Designing a minibinder against a mycobacterial ATPase domain

Our target is a histidine kinase/HSP90-like ATPase domain-containing protein from Mycobacteriaceae, possibly just one domain of it: MADSDEEMIFLDDVLVQHAGWLRLNTALSIRTDLRPTYVVGDAATLNRAVAALVDQARCNAVSAIELVVYRRDAQAVIIVRDDGPHITVANAGRMLSPERHSSLELAARIIATHGGTLAVAGSGACKNAVSVRLPSTRQSLRNSAVPNGISVGD

The starting minibinder has 68 residues: GKVLRIEGTVTSAEELVEVVEEALEIFRDLGLSDDDTIYLVLGERSGFRFDIILGKDGSFELIIRAPR

A model of the two together, with the target as the first chain:
Amino acid sequence: MADSDEEMIFLDDVLVQHAGWLRLNTALSIRTDLRPTYVVGDAATLNRAVAALVDQARCNAVSAIELVVYRRDAQAVIIVRDDGPHITVANAGRMLSPERHSSLELAARIIATHGGTLAVAGSGACKNAVSVRLPSTRQSLRNSAVPNGISVGD
Amino acid sequence: GKVLRIEGTVTSAEELVEVVEEALEIFRDLGLSDDDTIYLVLGERSGFRFDIILGKDGSFELIIRAPR
Repeated sequence: MADSDEEMIFLDDVLVQHAGWLRLNTALSIRTDLRPTYVVGDAATLNRAVAALVDQARCNAVSAIELVVYRRDAQAVIIVRDDGPHITVANAGRMLSPERHSSLELAARIIATHGGTLAVAGSGACKNAVSVRLPSTRQSLRNSAVPNGISVGD
Repeated sequence: GKVLRIEGTVTSAEELVEVVEEALEIFRDLGLSDDDTIYLVLGERSGFRFDIILGKDGSFELIIRAPR
């Protein structure tokens, strides 16, 4: 076992848990589009980063949050959208400023440690979104080759 | 659509706002269309970078790139 804390993390499972919590603990309408998506990394800190994205949306939303995860172009993409007041560029800059020690700034540092990026979108016709892009590991997520019997769905 | 790339530096979130406001004036002055974008690449003194993808309607995506 390697000394690193790295492990395979199924981001769709992480977001399902957040959706469940939101549905139980808020009056918000929660929409999801959670496709099987995994990354390799530190589960504890990645969970903390995802929680920060969700908490930002929870605090800003008026009635609805959408949680999206999918893989595209060798990247895992997480998008958390809300229907609250438009995030201004000034507020986005302050949220991500290193001097603020905000939970979203911490999330950005965690994501960067995993080789990814965090982005905030708002204003105009765009709905509010906080998104994360992470390298999708090239290590096989299908377990090893089937050495003996063949059991596809076992 | 066309992408107009602008590079610069900022020292604070207040400067970030000023740069974006100036970029939106460029949209107007150049008559860019709805599918055109301005891409701002802004270095920050602490080693962070802000990339801003800016649309004609004022929509934006701010991407932070932490040092290291």

The site combines a target strand, T117 to G122, with neighbouring helices that carry V89, A92, L96 and R109. The binder lays its fourth strand alongside that strand, pairing through backbone hydrogen bonds, while its first helix and third strand face the target's helices. Residues numbered up to 68 here are the binder's, and all higher numbers are the target's.

All structures and binding changes come from a model's predictions, and none has been measured. Each mutant is compared with the parent sequence, meaning the best design so far.

Should we consider F48→P with F60→V, in the binder's third and fourth strands, a downgrade?

Result: Yes, a large predicted downgrade. In the parent, F48 rests on the target's P98 and R109, while F60 lies among I87, T88, V89, A92, A121 and G122. The mutant cannot be placed with confidence. Proline may disrupt its strand and valine may underfill the F60 site, but we cannot divide the blame.

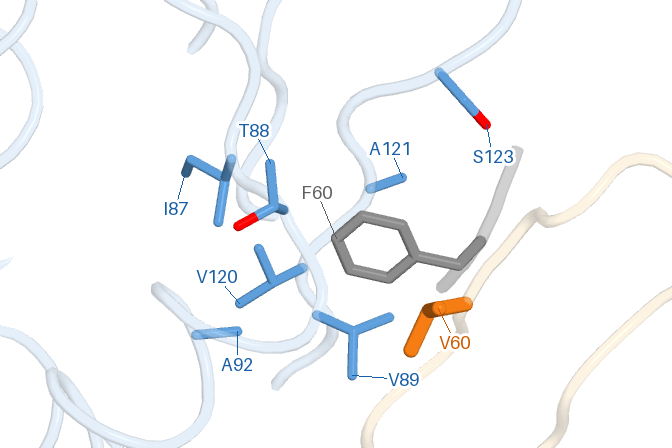
F60→V near the target's I87, V89 and A92, with the old side chain gray, the new one orange and target residues blue. Dashes in these pictures mark polar contacts in a single prediction; only those that persist from model to model count as bonds in the text.

Will the target be bound less tightly after F60→I alone?

Result: Yes, the model predicts weaker binding. Again there is no reliable pose to inspect. Isoleucine is still hydrophobic, so we may infer that this patch needs the reach and flat shape of the ring as well.

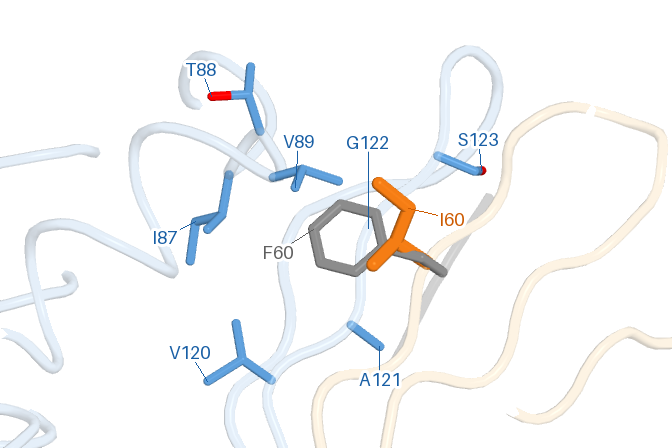
F60→I beside the target's I87, V89 and A121.

How does F60→M, together with E61→Q next door, affect the binder?

Result: It probably underperforms the parent by a wide margin. The parent's E61 lies against the target's A119 and A121 and forms a salt bridge with R133. Glutamine lacks that charge and methionine lacks the ring of F60. Either could matter, and the mutant's placement is too uncertain to say more.

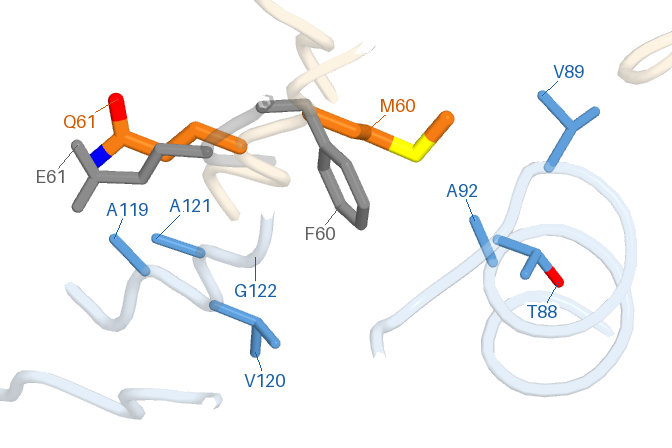
F60→M and E61→Q with the target's V89, A92, A119 and A121.

Is I64→A, further along the fourth strand, a step down?

Result: No, a predicted upgrade, and we carry it forward. Alanine gives up isoleucine's contact with the target's L96 but keeps the backbone hydrogen bond to L118. The binder's F50 now reaches L96, F48 meets A108 and A13 meets A90. Perhaps the branched isoleucine kept the surfaces from settling together.

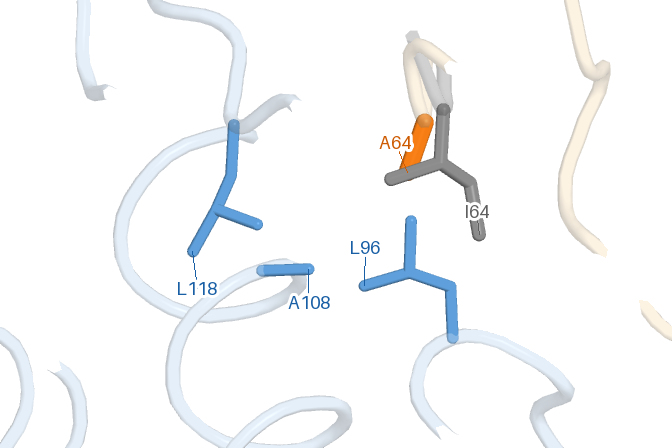
I64→A among the target's L96, A108 and L118.

Does the new parent's grip loosen with A64→L?

Result: No, predicted binding is about equally tight, so we keep alanine. Leucine touches the target's L96, but the hydrogen bond to L118 drops out, as do the contacts of the binder's S46 with P98 and F48 with E105. Gains and losses may cancel. Size alone cannot explain isoleucine's showing, since leucine is just as large and differs in branching further from the backbone.

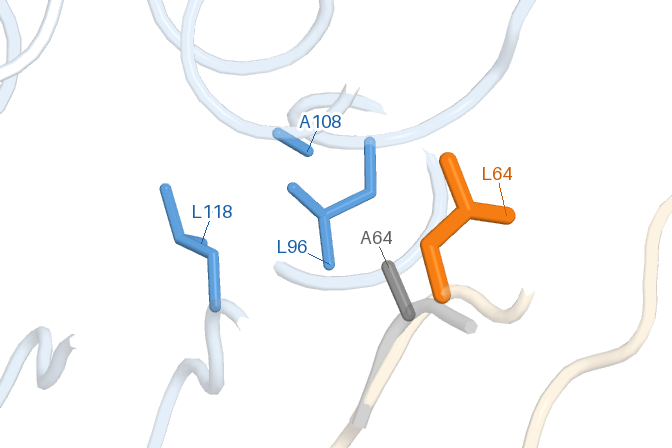
A64→L facing the target's L96, A108 and L118.

What does A13→Y, in the first helix, do to the design?

Result: It probably falls short of the parent. Alanine fits against the target's A90 and R94, whereas tyrosine only grazes G93 and S97, and the binder's F48 loses E105. The ring seems too bulky for the spot alanine occupies.

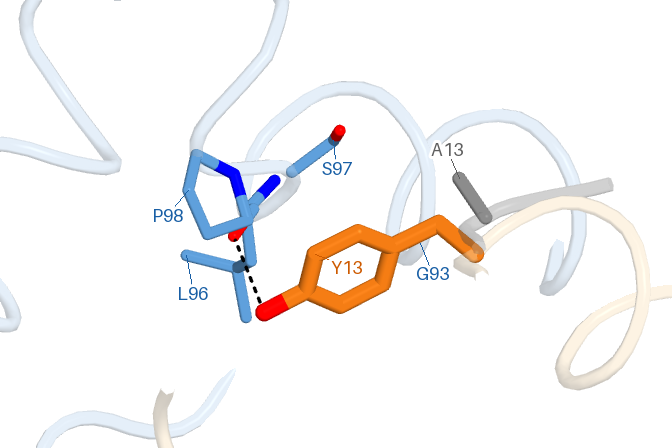
A13→Y near the target's G93, L96 and S97, with the old binder laid onto the new pose.

Would you call E61→A, in the fourth strand, a downgrade?

Result: Yes, and the predicted drop is large. Glutamate's packing on the target's A119 and A121 and its salt bridge with R133 give way to faint contact with V120 and A121. The binder's A13 also leaves A90. Both length and charge have gone, and either could contribute.

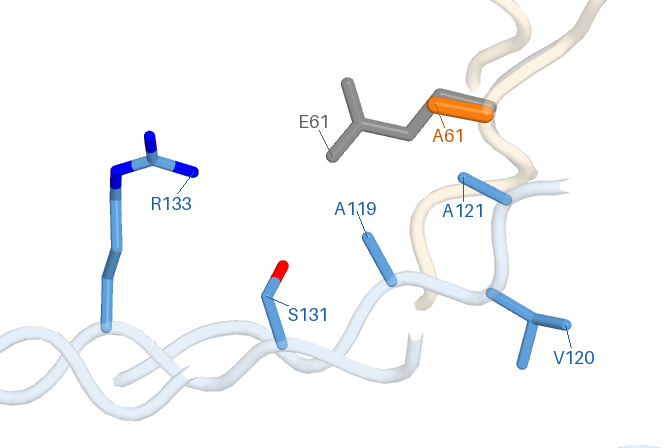
E61→A across from the target's A119, A121 and R133.

Will binding weaken after L62→F, in the middle of that strand?

Result: Yes, it is predicted to weaken. Phenylalanine keeps leucine's contacts with the target's A92 and L96 and the backbone bond to V120, and it adds V89 and G93. Yet the binder's E61 loses A121 and A13 loses A90. The larger ring may prop the surfaces apart even as it touches more residues.

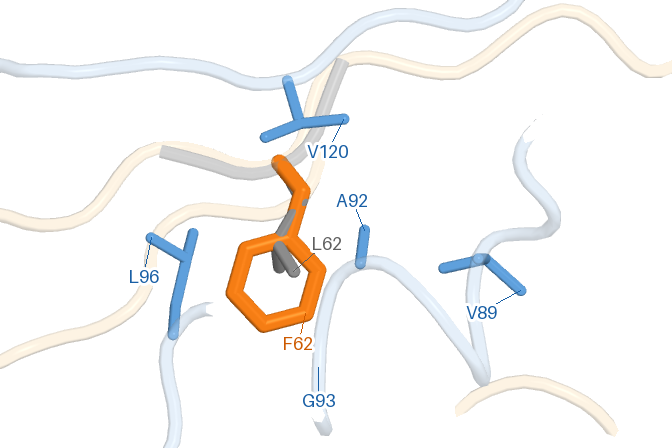
L62→F with the target's V89, A92, G93 and L96.

How does E14→V, in the first helix, compare with the parent?

Result: It likely does worse. Glutamate only brushes the target's R94, and valine makes no lasting contact. Elsewhere the binder's G58 gains a hydrogen bond to S123, but the E61 salt bridge with R133 and the A13 contact with A90 disappear. Local packing explains little, though valine's poorer fit to helices or the lost negative charge might matter.

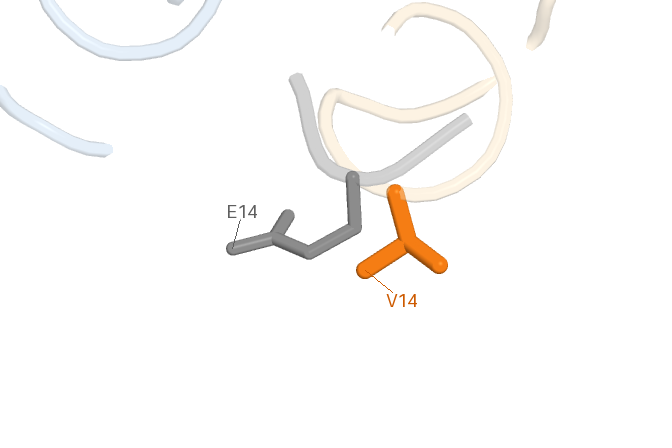
E14→V, with the old binder laid onto the new pose and no target residue close enough to draw.

Should F48→Y, in the third strand, count as a downgrade?

Result: No, the prediction is essentially a lateral move, and the parent stays. Tyrosine keeps the target's P98 and E105 and hydrogen bonds to E105, but releases A108 and R109. The binder's A66 picks up R109, while F50 loses L96. The new polar bond appears to come at the price of packing.

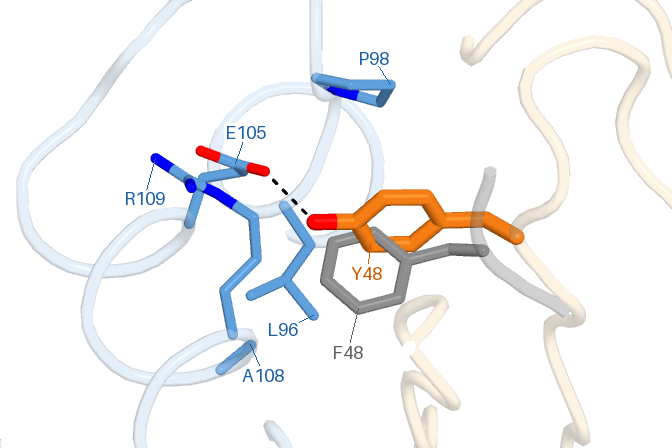
F48→Y near the target's P98, E105, A108 and R109.

Will the target be held less tightly after A13→D, in the first helix?

Result: No, more tightly according to the model, and this becomes the parent sequence. Aspartate keeps the contact with the target's R94 and gives up A90, while the binder's F48 loses P98. The contacts alone do not explain the gain. A compact negative side chain may suit the positive R94, although no salt bridge is seen.

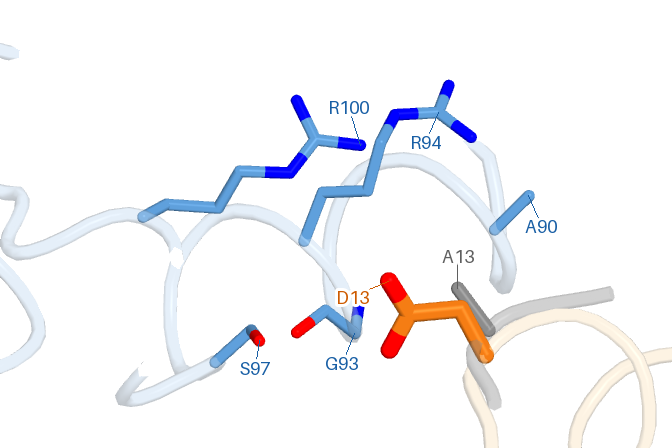
A13→D beside the target's A90, G93 and R94.

What is the effect of L16→F, one turn along that helix?

Result: It probably performs far below the parent. Leucine rests on the target's V89, but phenylalanine meets G93 instead. The binder's D13 gains a hydrogen bond to S97 and also comes close to the like-charged E99. The ring plausibly pushes the helix out of position.

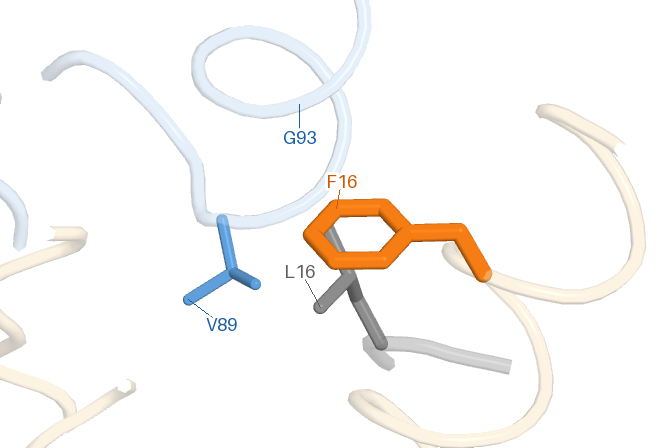
L16→F with the target's V89 and G93.

Are T11→R in a loop and F48→L in the third strand, taken together, a step down?

Result: No, a predicted step up, and both are carried forward. Position 11 has no stable target contact before or after. Leucine at 48 keeps the target's R109 and lets go of A108. The binder's R45 now hydrogen bonds to S97 and packs against P98, and A66 reaches A112. A smaller residue at 48 may let its neighbours approach, but neither swap is tested alone.

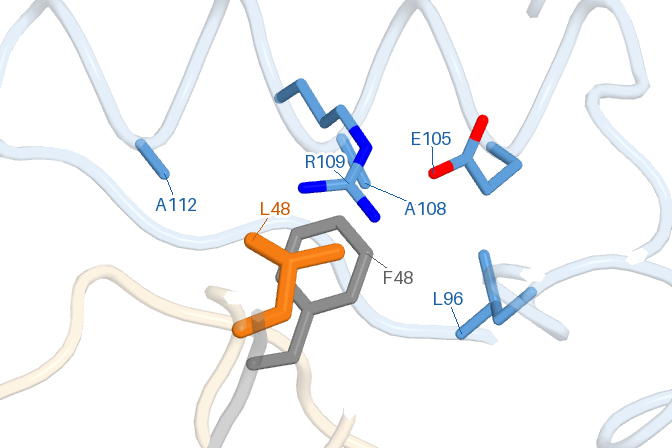
F48→L near the target's A108, R109 and A112.

Does A64→F, in the fourth strand, weaken the hold on the target?

Result: Yes, the computed binding is much weaker. The ring reaches the target's L96 and A108, and the backbone bond to L118 survives. However, the binder's R45 loses a salt bridge with E99, and D57 loses a hydrogen bond to the backbone of A125. A space that tolerated leucine seems unable to take a rigid ring without disturbing distant contacts.

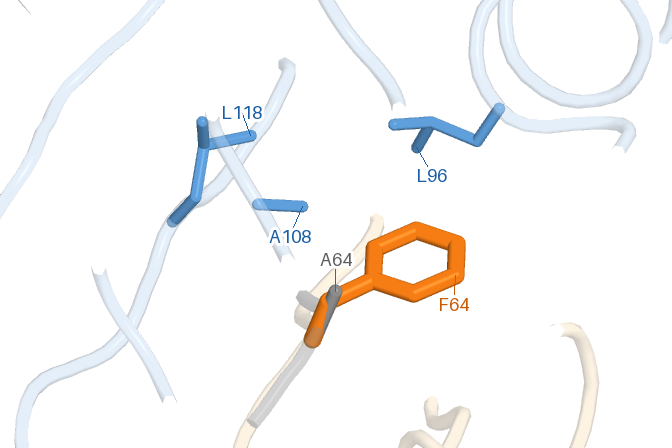
A64→F among the target's L96, A108 and L118.

How does the binder fare with D57→G in a loop and L62→A in the fourth strand?

Result: It probably fares far worse than the parent. Glycine loses aspartate's bond to the target's A125. Alanine keeps the backbone bond to V120 but no longer reaches A92 or L96. The binder's L16 also leaves V89, and I63 leaves T117. A hollow at 62 and an untethered loop are both plausible causes, which this mutant cannot separate.

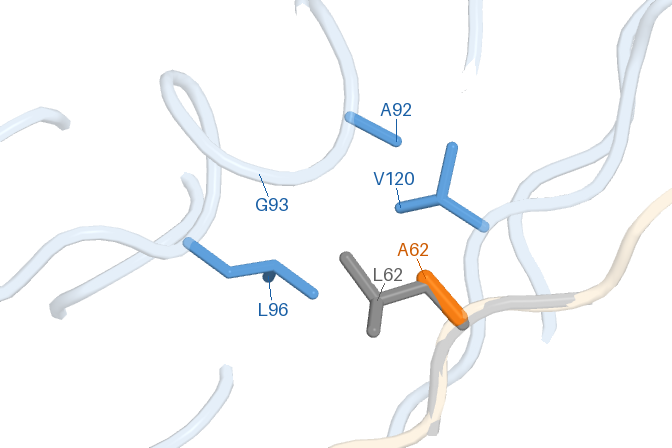
L62→A facing the target's A92, L96 and V120.

Is F50→L, in the third strand, a downgrade?

Result: Yes, a predicted downgrade. Phenylalanine touches the target's L96, while leucine finds no consistent partner. The binder's R45 loses its bond to S97, and F60 loses A121. Leucine is presumably too short to span the gap.

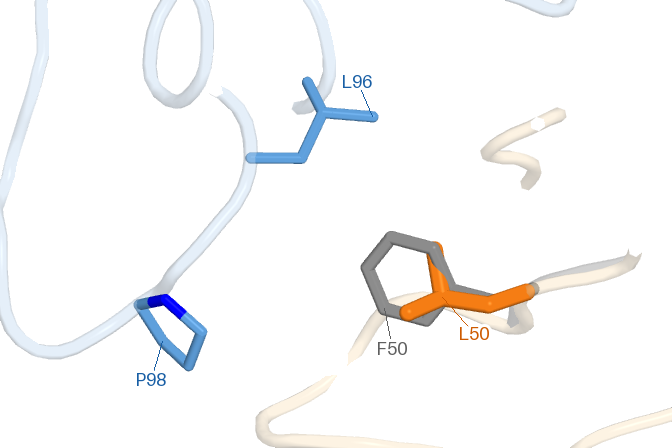
F50→L near the target's L96 and P98.

Will the target be bound less tightly after V20→G, in the first helix?

Result: Yes, much less tightly in the model. Valine's contact with the target's V89 vanishes, and the binder's L16 loses V89 too. R45 leaves S97 and P98, while D13 comes near the like-charged E99. Glycine removes a hydrophobic side chain and tends to destabilize helices, and both effects may be at work.

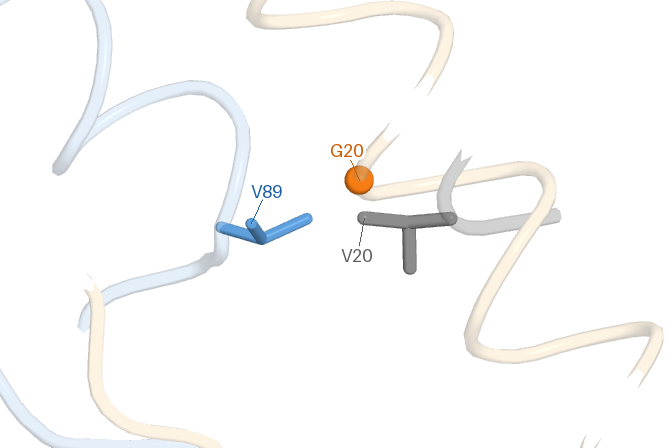
V20→G opposite the target's V89.

The best design overall carries T11→R, A13→D, F48→L and I64→A. It is predicted to bind far better than the start, with a confidently modelled interface.

Its sequence is: GKVLRIEGTVRSDEELVEVVEEALEIFRDLGLSDDDTIYLVLGERSGLRFDIILGKDGSFELIARAPR

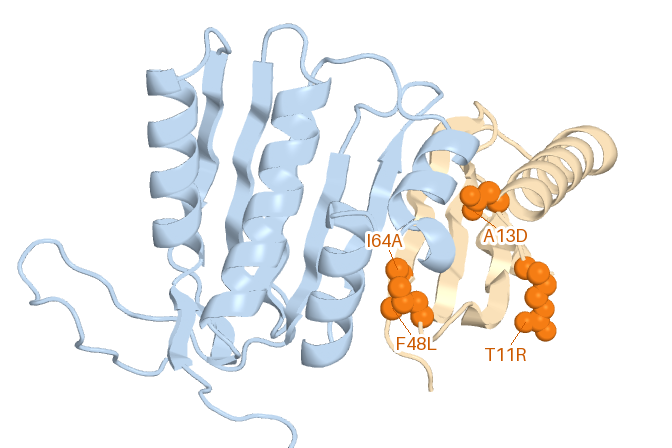
The final complex, with the target pale blue, the binder pale orange and the side chains that differ from the start as orange spheres.

So what does this target want from a binder? The predictions favor a strand whose backbone pairs with the target's G122, V120 and L118 through binder positions 60, 62 and 64. Along it they favor phenylalanine at 60, glutamate at 61, leucine at 62, and alanine or leucine at 64. The final E61 packs on A119 and A121 without the R133 salt bridge, so its value may lie partly in its length.

Beside the strand, the predictions favor aliphatic L16 and V20 against the target's V89, the reach of F50 toward L96, and a compact aspartate at 13 near R94. Leucine at 48 is supported only in combination with R11. In the final model, the binder's R45 and D57 add polar links to the target's S97, E99 and A125.

They disfavor aromatic rings at binder positions 13, 16, 62 and 64, valine at 14, isoleucine at 64, and smaller side chains at 20, 50, 60 and 61. On this surface, a side chain that touches more of the target can still lower predicted binding, so judge each swap by what happens to the rest of the interface too.